Mutations in a minibinder against a DUF2059 domain-containing protein

This site posed a problem of mixed chemistry: its helices presented leucine, isoleucine and methionine among charged and amide side chains, so a binder had to cover hydrocarbon without stranding polar groups. The target was a DUF2059 domain-containing protein from Candidatus Falkowbacteria, and the binder had 88 residues in three helices. All structures and effects came from computation, not experiment.

Target sequence: MAQPAAVQTIAAKIMAAVGSEHLPAEAKELIQENLEAQILRRLGLIIIEHLDEEGLKAYEQLTAGGALPTAGEMQSFLEAYLPDYEEKVKAGMGEFMKEVAEIIQKSHAKS

Starting binder: NIDFAEILEELFPDNKDMFFYHIALGMLYPFYEEFEKFFERLIELAKKLEEEGNEEAYEEIEAQIALWKKAKKKYKKKFKRIYDFLFS

The predicted pose of the binder on its target:
């Protein structure tokens, strides 16, 4: 039985925390998918904004064949070009979650 | 308040394969047109919910639209550096 991906779990926890679990199934599904997409956007941005030009060039070469890097290739890349990625991701995702909370709290105030 | 520390622990599970896969996907965001499809689906659902009179669900979908727009606007300028580097 596969474990849920971290992105899916984070999105589900955000939905629970903001009280979206009671909504119609179609709305919940789309909210979950949108949160996952925005989490992916932020993960990519966090890494990209911290890479120097050598790291960006290395990533371009890694993807030059048109294929998505494997998990092992991605791990090796980050260990070589951004070895403190865990710290950077944690800090950047913390900022992201504050932004999400602000938007949702603002929406609830309108209601 | 949301407990960000508890949620953030999910970023680093024992098996990190999916985490690294998701980072790889996110780094290709400027070239991954699939993300734009969510905006159209959000708009369509918001219209349906408004017509049905489900104001609570409508407002939650509108919050998602706002989140989607803010994320795109915030990252449009920052992703330009990588886009110009890769496709110049």
């Amino acid at each position: 039985m596969a474990q849920p991906a971290a992105v899916q779990t984070i999105a589900a926890k955000i939905m629970a925390a903001v009280g979206s679990e009671h909504l119609p199934a179609e709305a919940k599904e789309l909210i979950q998918e949108n949160l996952e997409a925005q989490i992916l956007r932020r993960l990519g941005l966090i890494i990209i904004e911290h890479l120097d030009e050598e790291g960006l060039k290395a990533y371009e070469q890694l993807t030059a064949g048109g294929a998505l890097p494997t998990a092992g290739e991605m791990q090796s890349f980050l260990e070589a070009y951004l070895p403190d990625y865990e710290e950077k991701v944690k800090a950047g995702m913390g900022e992201f979650m504050k932004e999400v909370a602000e938007i949702i709290q603002k929406s609830h105030a309108k209601s | 308040n949301i407990d960000f520390a508890e949620i953030l622990e999910e970023l680093f599970p024992d098996n990190k394969d999916m985490f690294f896969y998701h980072i790889a996907l996110g780094m290709l965001y400027p070239f991954y047109e699939e993300f734009e499809k969510f905006f159209e689906r959000l708009i369509e659902l918001a219209k349906k919910l408004e017509e049905e009179g489900n104001e609570e669900a409508y407002e939650e979908i509108e919050a998602q639209i706002a989140l989607w727009k803010k994320a795109k606007k915030k990252y449009k300028k920052k992703f330009k550096r990588i886009y110009d580097f890769l496709f110049s």

Each round mutated the current lead, which was replaced only where stated. Residues belong to the binder unless assigned to the target.

(1) When the binder took on alanine 5 to leucine, leucine 28 to methionine, glutamate 59 to glutamine and glutamate 60 to alanine, its predicted engagement was enhanced, giving a new lead. The longer Met28 kept target Leu68 and reached target Thr63 and Gly66, perhaps offsetting hydrogen bonds surrendered at positions 59 and 60.

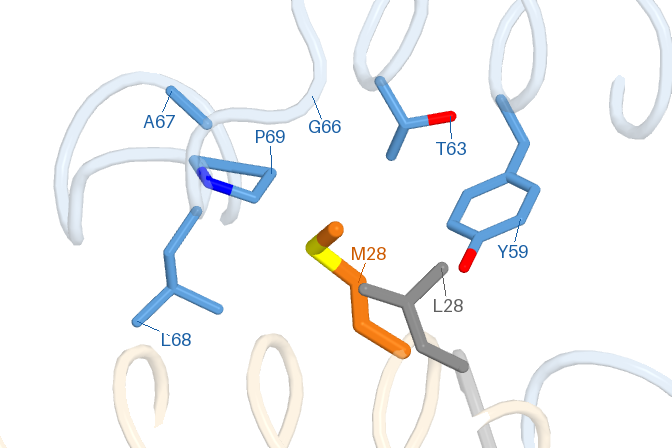
Leucine 28 (gray, old) to methionine (orange, new), with target Thr63, Gly66 and Leu68 (blue). Here and below, any dashes link polar atoms that lie close in one sampled model; the text goes by what most predictions agree on, which may be fewer bonds.

(2) Histidine 22 to isoleucine, leucine 25 to lysine and alanine 71 to asparagine were introduced. Predicted affinity improved, and all were retained. Lys25 hydrogen-bonded to target Gln3, while Asn71 in helix 3 bonded to target Gln38 and Arg42. Partnering these polar groups, which the hydrocarbon side chains could not do, plausibly helped.

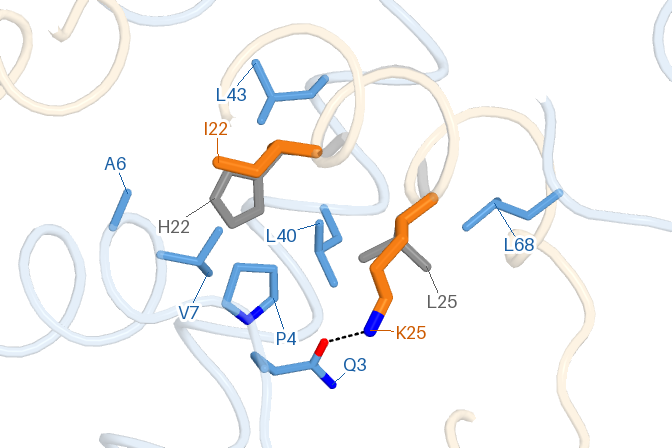
Histidine 22 to isoleucine and leucine 25 to lysine, near target Gln3 and Pro4.

(3) The binder was changed by phenylalanine 12 to asparagine, leucine 45 to methionine and glutamate 55 to asparagine, with no net effect on modelled binding. Asn12 lost the ring's contacts with target Glu86, Val89 and Lys90, although Pro13 picked up target Glu86, possibly compensating.

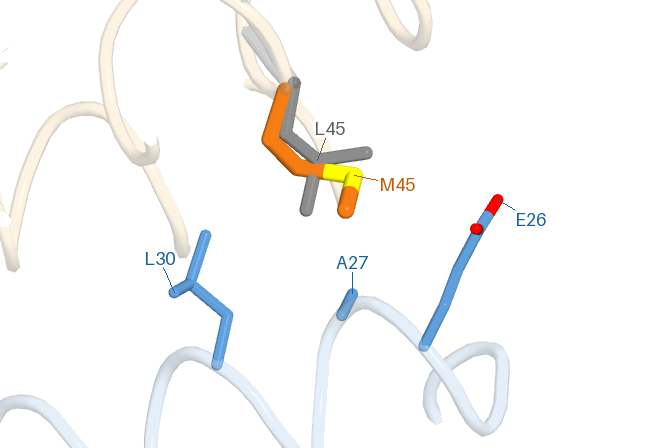
Leucine 45 to methionine, near target Glu26, Ala27 and Leu30.

(4) With glutamate 56 to aspartate, alanine 63 to leucine and leucine 67 to aspartate, predicted engagement was greatly impaired. Asp67 gave up target Gln38 and Val100 and placed a negative charge near target Glu99, probably exchanging burial for repulsion. The shorter Asp56 lost a hydrogen bond to target His22.

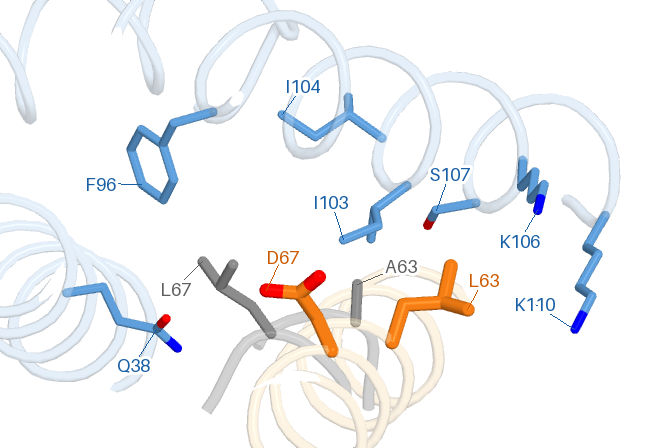
Leucine 67 to aspartate and alanine 63 to leucine, near target Gln38 and Ile103.

(5) Isoleucine 23 to valine, glycine 26 to glutamate and glutamine 64 to asparagine were introduced. Computed affinity worsened sharply. Glu26 formed a salt bridge with target Arg41, but Val23 lost target Leu43 and Met74, and Asn64 lost the backbone hydrogen bond with target Asn34. Reduced reach may have outweighed the new pairing.

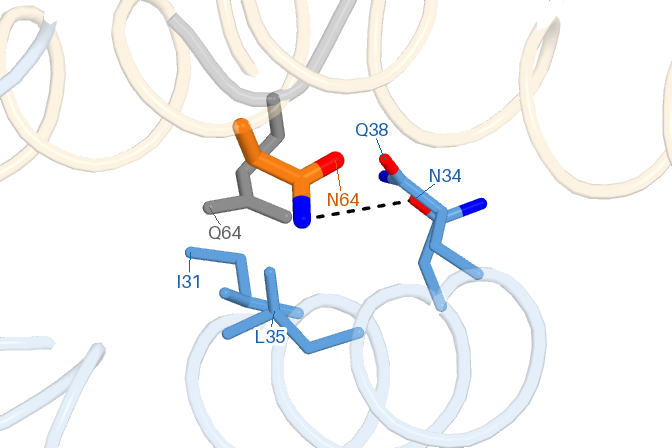
Glutamine 64 to asparagine, near target Ile31 and Asn34.

(6) The binder was changed by glutamate 10 to aspartate, methionine 18 to lysine and lysine 70 to leucine. No net effect on binding was predicted. Asp10 preserved the salt bridge to target Lys13, position 70 still touched target Glu99, and Met18 had little contact to lose.

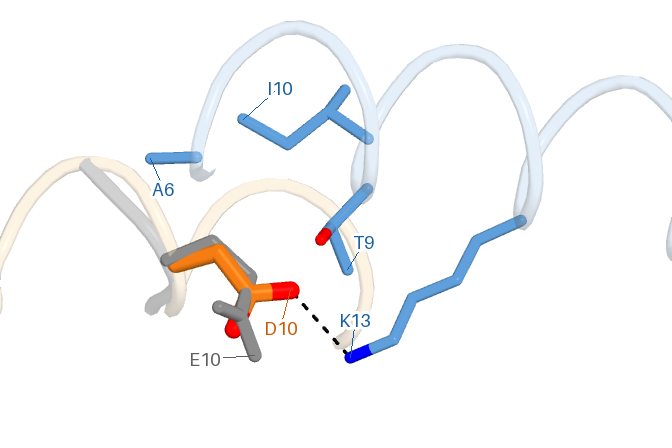
Glutamate 10 to aspartate, near target Ile10 and Lys13.

(7) When the binder took on phenylalanine 20 to leucine, isoleucine 22 to glycine, phenylalanine 38 to methionine and alanine 66 to glutamate, modelled engagement was enhanced, and this became the current lead. Leu20 and Met38 kept most of the rings' partners, Gly22 largely withdrew, and Glu66 reached target Ile103. The contacts did not clearly explain the gain.

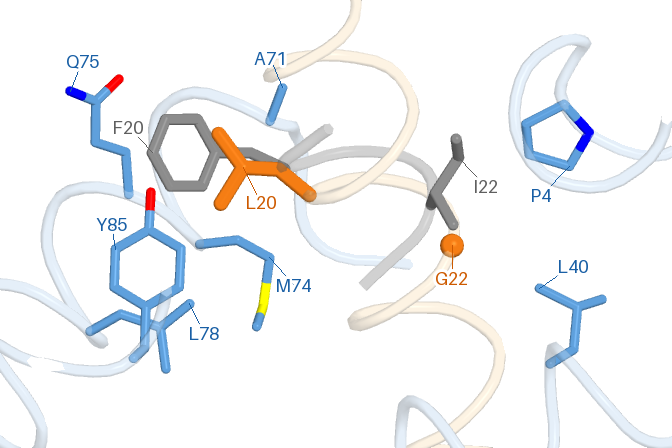
Phenylalanine 20 to leucine and isoleucine 22 to glycine, near target Pro4, Met74 and Tyr85.

(8) Phenylalanine 12 to lysine, lysine 16 to methionine, tyrosine 75 to leucine and leucine 86 to tryptophan were introduced. Predicted affinity worsened. Uncharged Met16 could not maintain the salt bridge to target Glu86, Lys12 made no stable contact, Leu75 lost target Arg41, and the bulky Trp86 left target Leu56 and Glu60.

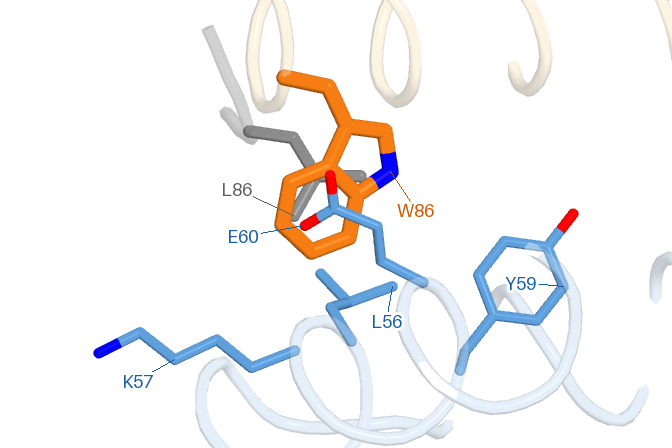
Leucine 86 to tryptophan, near target Leu56, Tyr59 and Glu60.

(9) The binder was changed by phenylalanine 4 to valine, methionine 28 to glutamine, alanine 60 to leucine and leucine 86 to phenylalanine. Impairment of modelled binding followed. Val4 lost target Lys98 and Ala101. Gln28 retained only target Leu68, suggesting that this loop preferred methionine's thioether to a similarly sized amide.

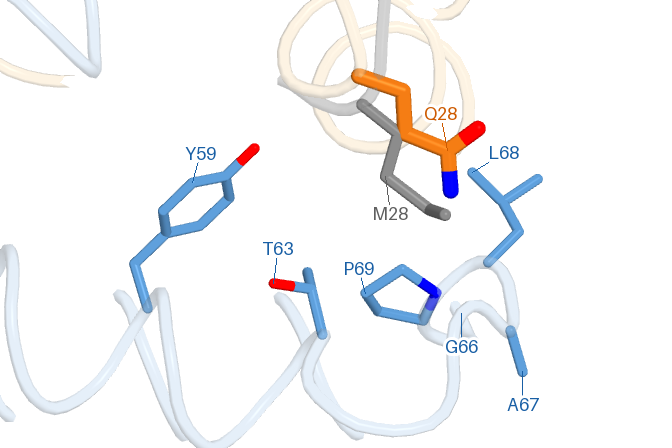
Methionine 28 to glutamine, near target Thr63, Gly66, Ala67 and Leu68.

(10) With phenylalanine 12 to valine, phenylalanine 19 to glutamate, leucine 67 to methionine and lysine 78 to glutamate, predicted engagement was impaired. Glu19 abandoned the nonpolar target Ala6 and Ile10, while Glu78 approached the like-charged target Glu49. Either carboxylate could have contributed, as could the contacts lost at positions 12 and 67.

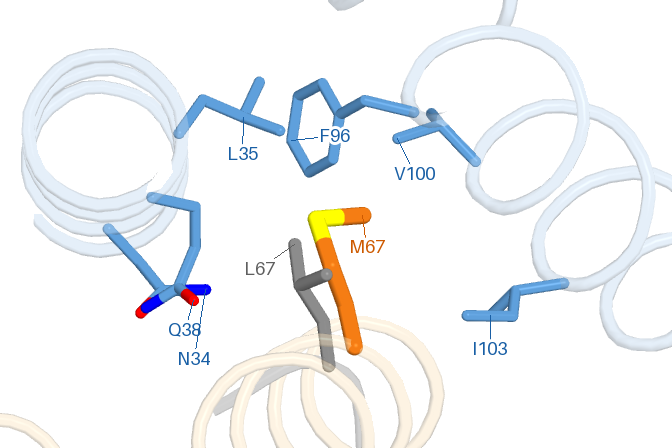
Leucine 67 to methionine, near target Leu35, Phe96 and Ile103.

(11) Phenylalanine 4 to tyrosine, glutamate 55 to tyrosine and phenylalanine 85 to serine were introduced. Computed affinity was roughly maintained. Tyr4 kept an aromatic ring against target Met97 and Lys98. Ser85 relinquished most contact with target Glu53 and Leu56, hinting that this position mattered little.

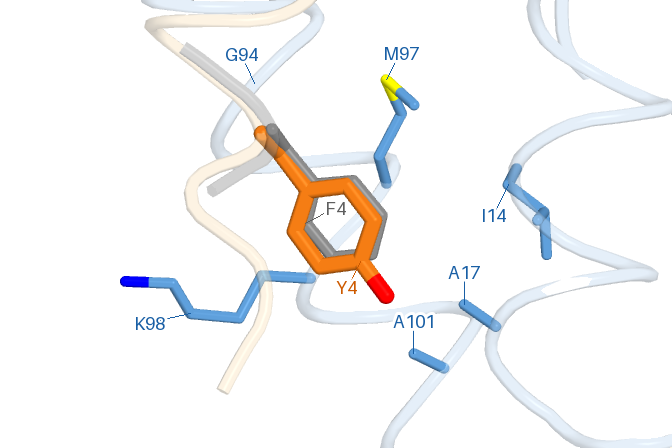
Phenylalanine 4 to tyrosine, near target Gly94, Met97 and Lys98.

(12) The binder was changed by glutamate 9 to arginine, lysine 16 to tyrosine, isoleucine 23 to leucine and lysine 78 to isoleucine. Weaker binding was predicted. Salt bridges to target Lys90 and Glu86 disappeared, the latter replaced by a Tyr16 hydrogen bond, and the differently branched Leu23 lost target Met74. Both charge and shape may have suffered.

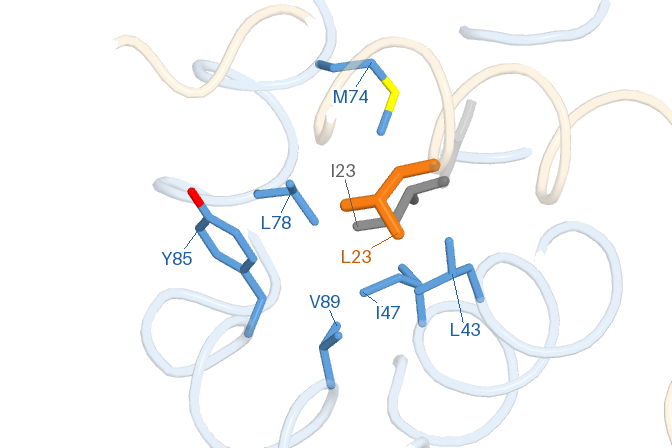
Isoleucine 23 to leucine, near target Leu43, Ile47 and Met74.

(13) When the binder took on leucine 8 to valine, phenylalanine 12 to isoleucine, leucine 20 to asparagine and phenylalanine 35 to alanine, modelled engagement was impaired. Val8 lost target Ile10 and Met97, and Ala35 lost target Ala37 and Leu40. Asn20 hydrogen-bonded to the target's Ala71 backbone, apparently insufficient return for the reduced nonpolar coverage.

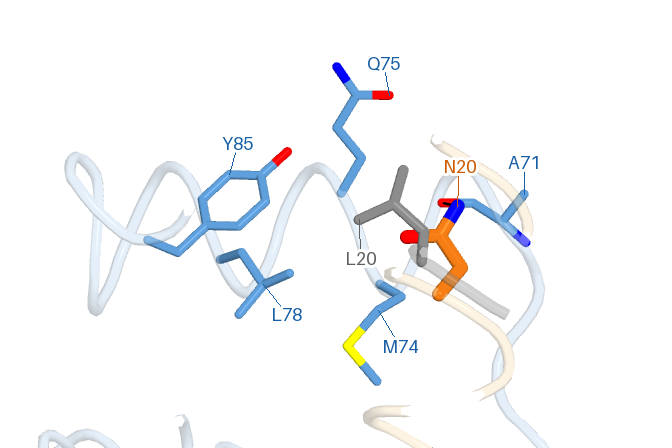
Leucine 20 to asparagine, near target Ala71, Met74 and Tyr85.

(14) Aspartate 17 to alanine, phenylalanine 19 to leucine, leucine 20 to asparagine and glutamine 64 to arginine were introduced. Predicted affinity worsened greatly. Arg64 lost the amide's hydrogen bonding with target Asn34, Leu19 left target Ala6 and Ile10, and Asn20 kept only target Tyr85. Losses on helices 1 and 3 probably combined.

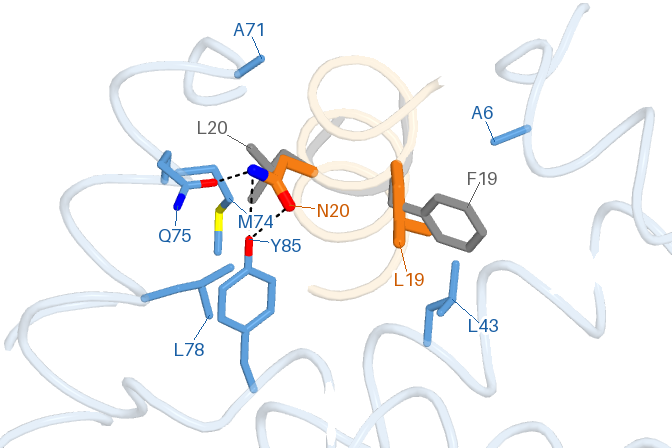
Leucine 20 to asparagine and phenylalanine 19 to leucine, near target Ala6, Leu43 and Tyr85.

(15) The binder was changed by alanine 24 to tyrosine, asparagine 54 to phenylalanine and alanine 57 to tryptophan. Impairment of computed binding followed. Trp57 traded target Pro24 for a broad patch including target Leu23, Ile104 and His108, but the binder shifted, and Asp17 and Leu20 lost target Ala71. The rings may have been too large for the earlier fit.

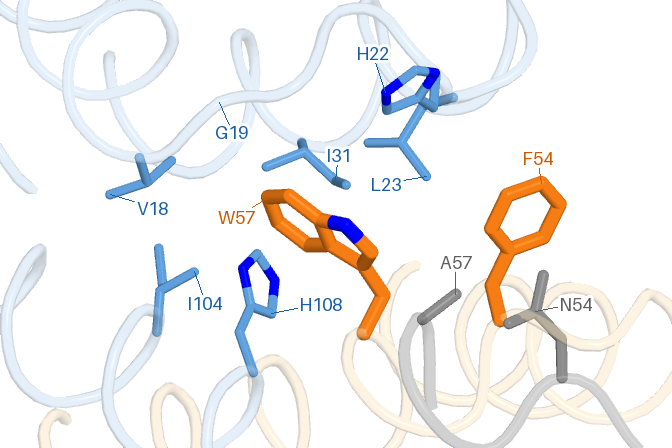
Alanine 57 to tryptophan and asparagine 54 to phenylalanine, near target Leu23 and His108, with the old binder overlaid on the new pose.

(16) With alanine 24 to serine, methionine 27 to lysine and glutamate 34 to lysine, predicted engagement was impaired. Lys27 left target Gly44, Ile47 and Ile48 for a salt bridge with target Glu60, and Ser24 lost target Leu68 and Met74. Polar groups seemed poorly suited to these hydrophobic patches.

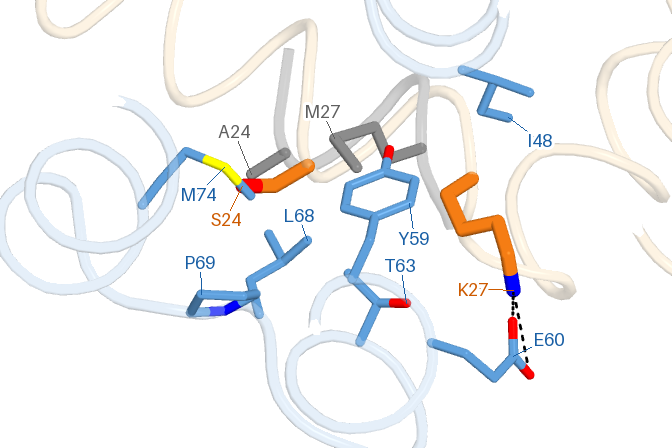
Methionine 27 to lysine and alanine 24 to serine, near target Ile48, Glu60 and Pro69.

(17) Isoleucine 23 to valine, methionine 27 to leucine, alanine 63 to asparagine and asparagine 71 to glutamine were introduced. Modelled affinity worsened. Leu27 kept methionine's partners, so likelier causes were Val23, which again lost target Met74, and the longer Gln71, which exchanged hydrogen bonds with target Gln38 and Arg42 for bonding to target Glu99.

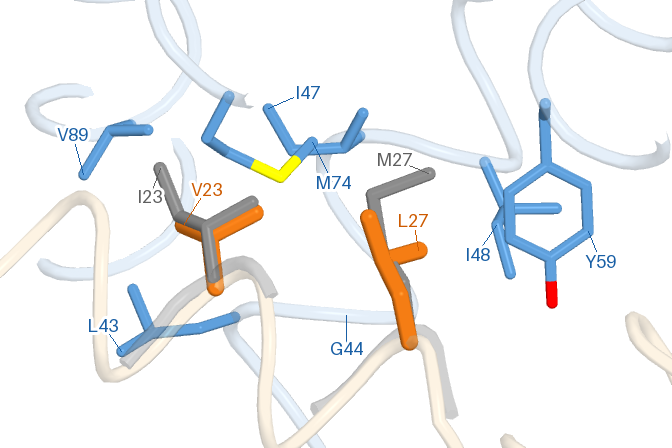
Methionine 27 to leucine and isoleucine 23 to valine, near target Ile47, Tyr59 and Met74.

(18) The binder was changed by leucine 8 to tryptophan, tyrosine 29 to aspartate, alanine 57 to leucine and leucine 67 to methionine. A large impairment of binding was predicted. Trp8, perhaps too bulky, left target Ile10, Met93 and Met97, while Met67 again lost target Phe96. Position 29 had no persistent target contact before or after.

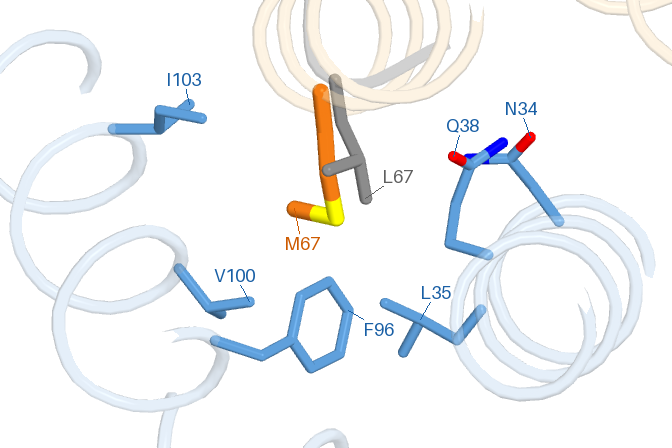
Leucine 67 to methionine, near target Gln38, Phe96 and Val100.

The best design was the lead from round 7, carrying the mutations of rounds 1, 2 and 7. It was predicted to bind far better than the start.

Final binder: NIDFLEILEELFPDNKDMFLYGIAKGMMYPFYEEFEKMFERLIELAKKLEEEGNEEAYQAIEAQIELWKKNKKKYKKKFKRIYDFLFS

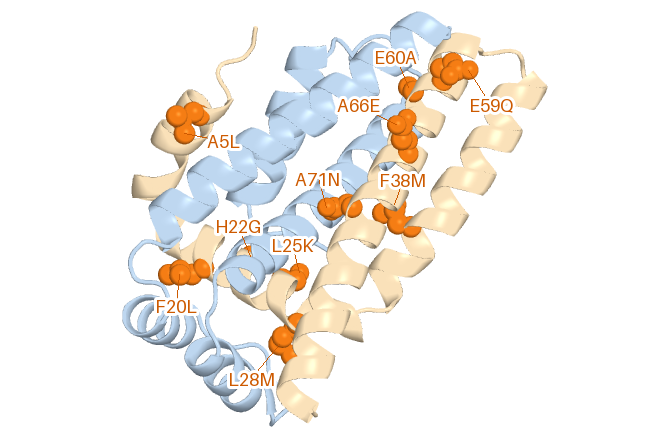
The final complex, with the target pale blue, the binder pale orange and side chains differing from the start as orange spheres.

Because mutations were always combined, individual preferences remained inferences. The predictions favored fitted nonpolar side chains along helix 1: Leu8 against target Met93 and Met97, Phe19 against target Ile10, Leu20, Ile23 and a small Ala24 around target Met74, Met27 against target Ile47 and Ile48, and Met28 on the target's Leu68 loop. Glu9 and Lys16 supplied flanking salt bridges, and Phe35 added coverage from helix 2. On helix 3, they favored Leu67 against target Phe96 and Val100, and amides of matching length: Gln64 for target Asn34, and Asn71 for target Gln38 and Arg42. They disfavored added bulk at positions 8, 24 and 57, polar replacements within the hydrophobic patches, and acids at positions 67 and 78 beside target glutamates.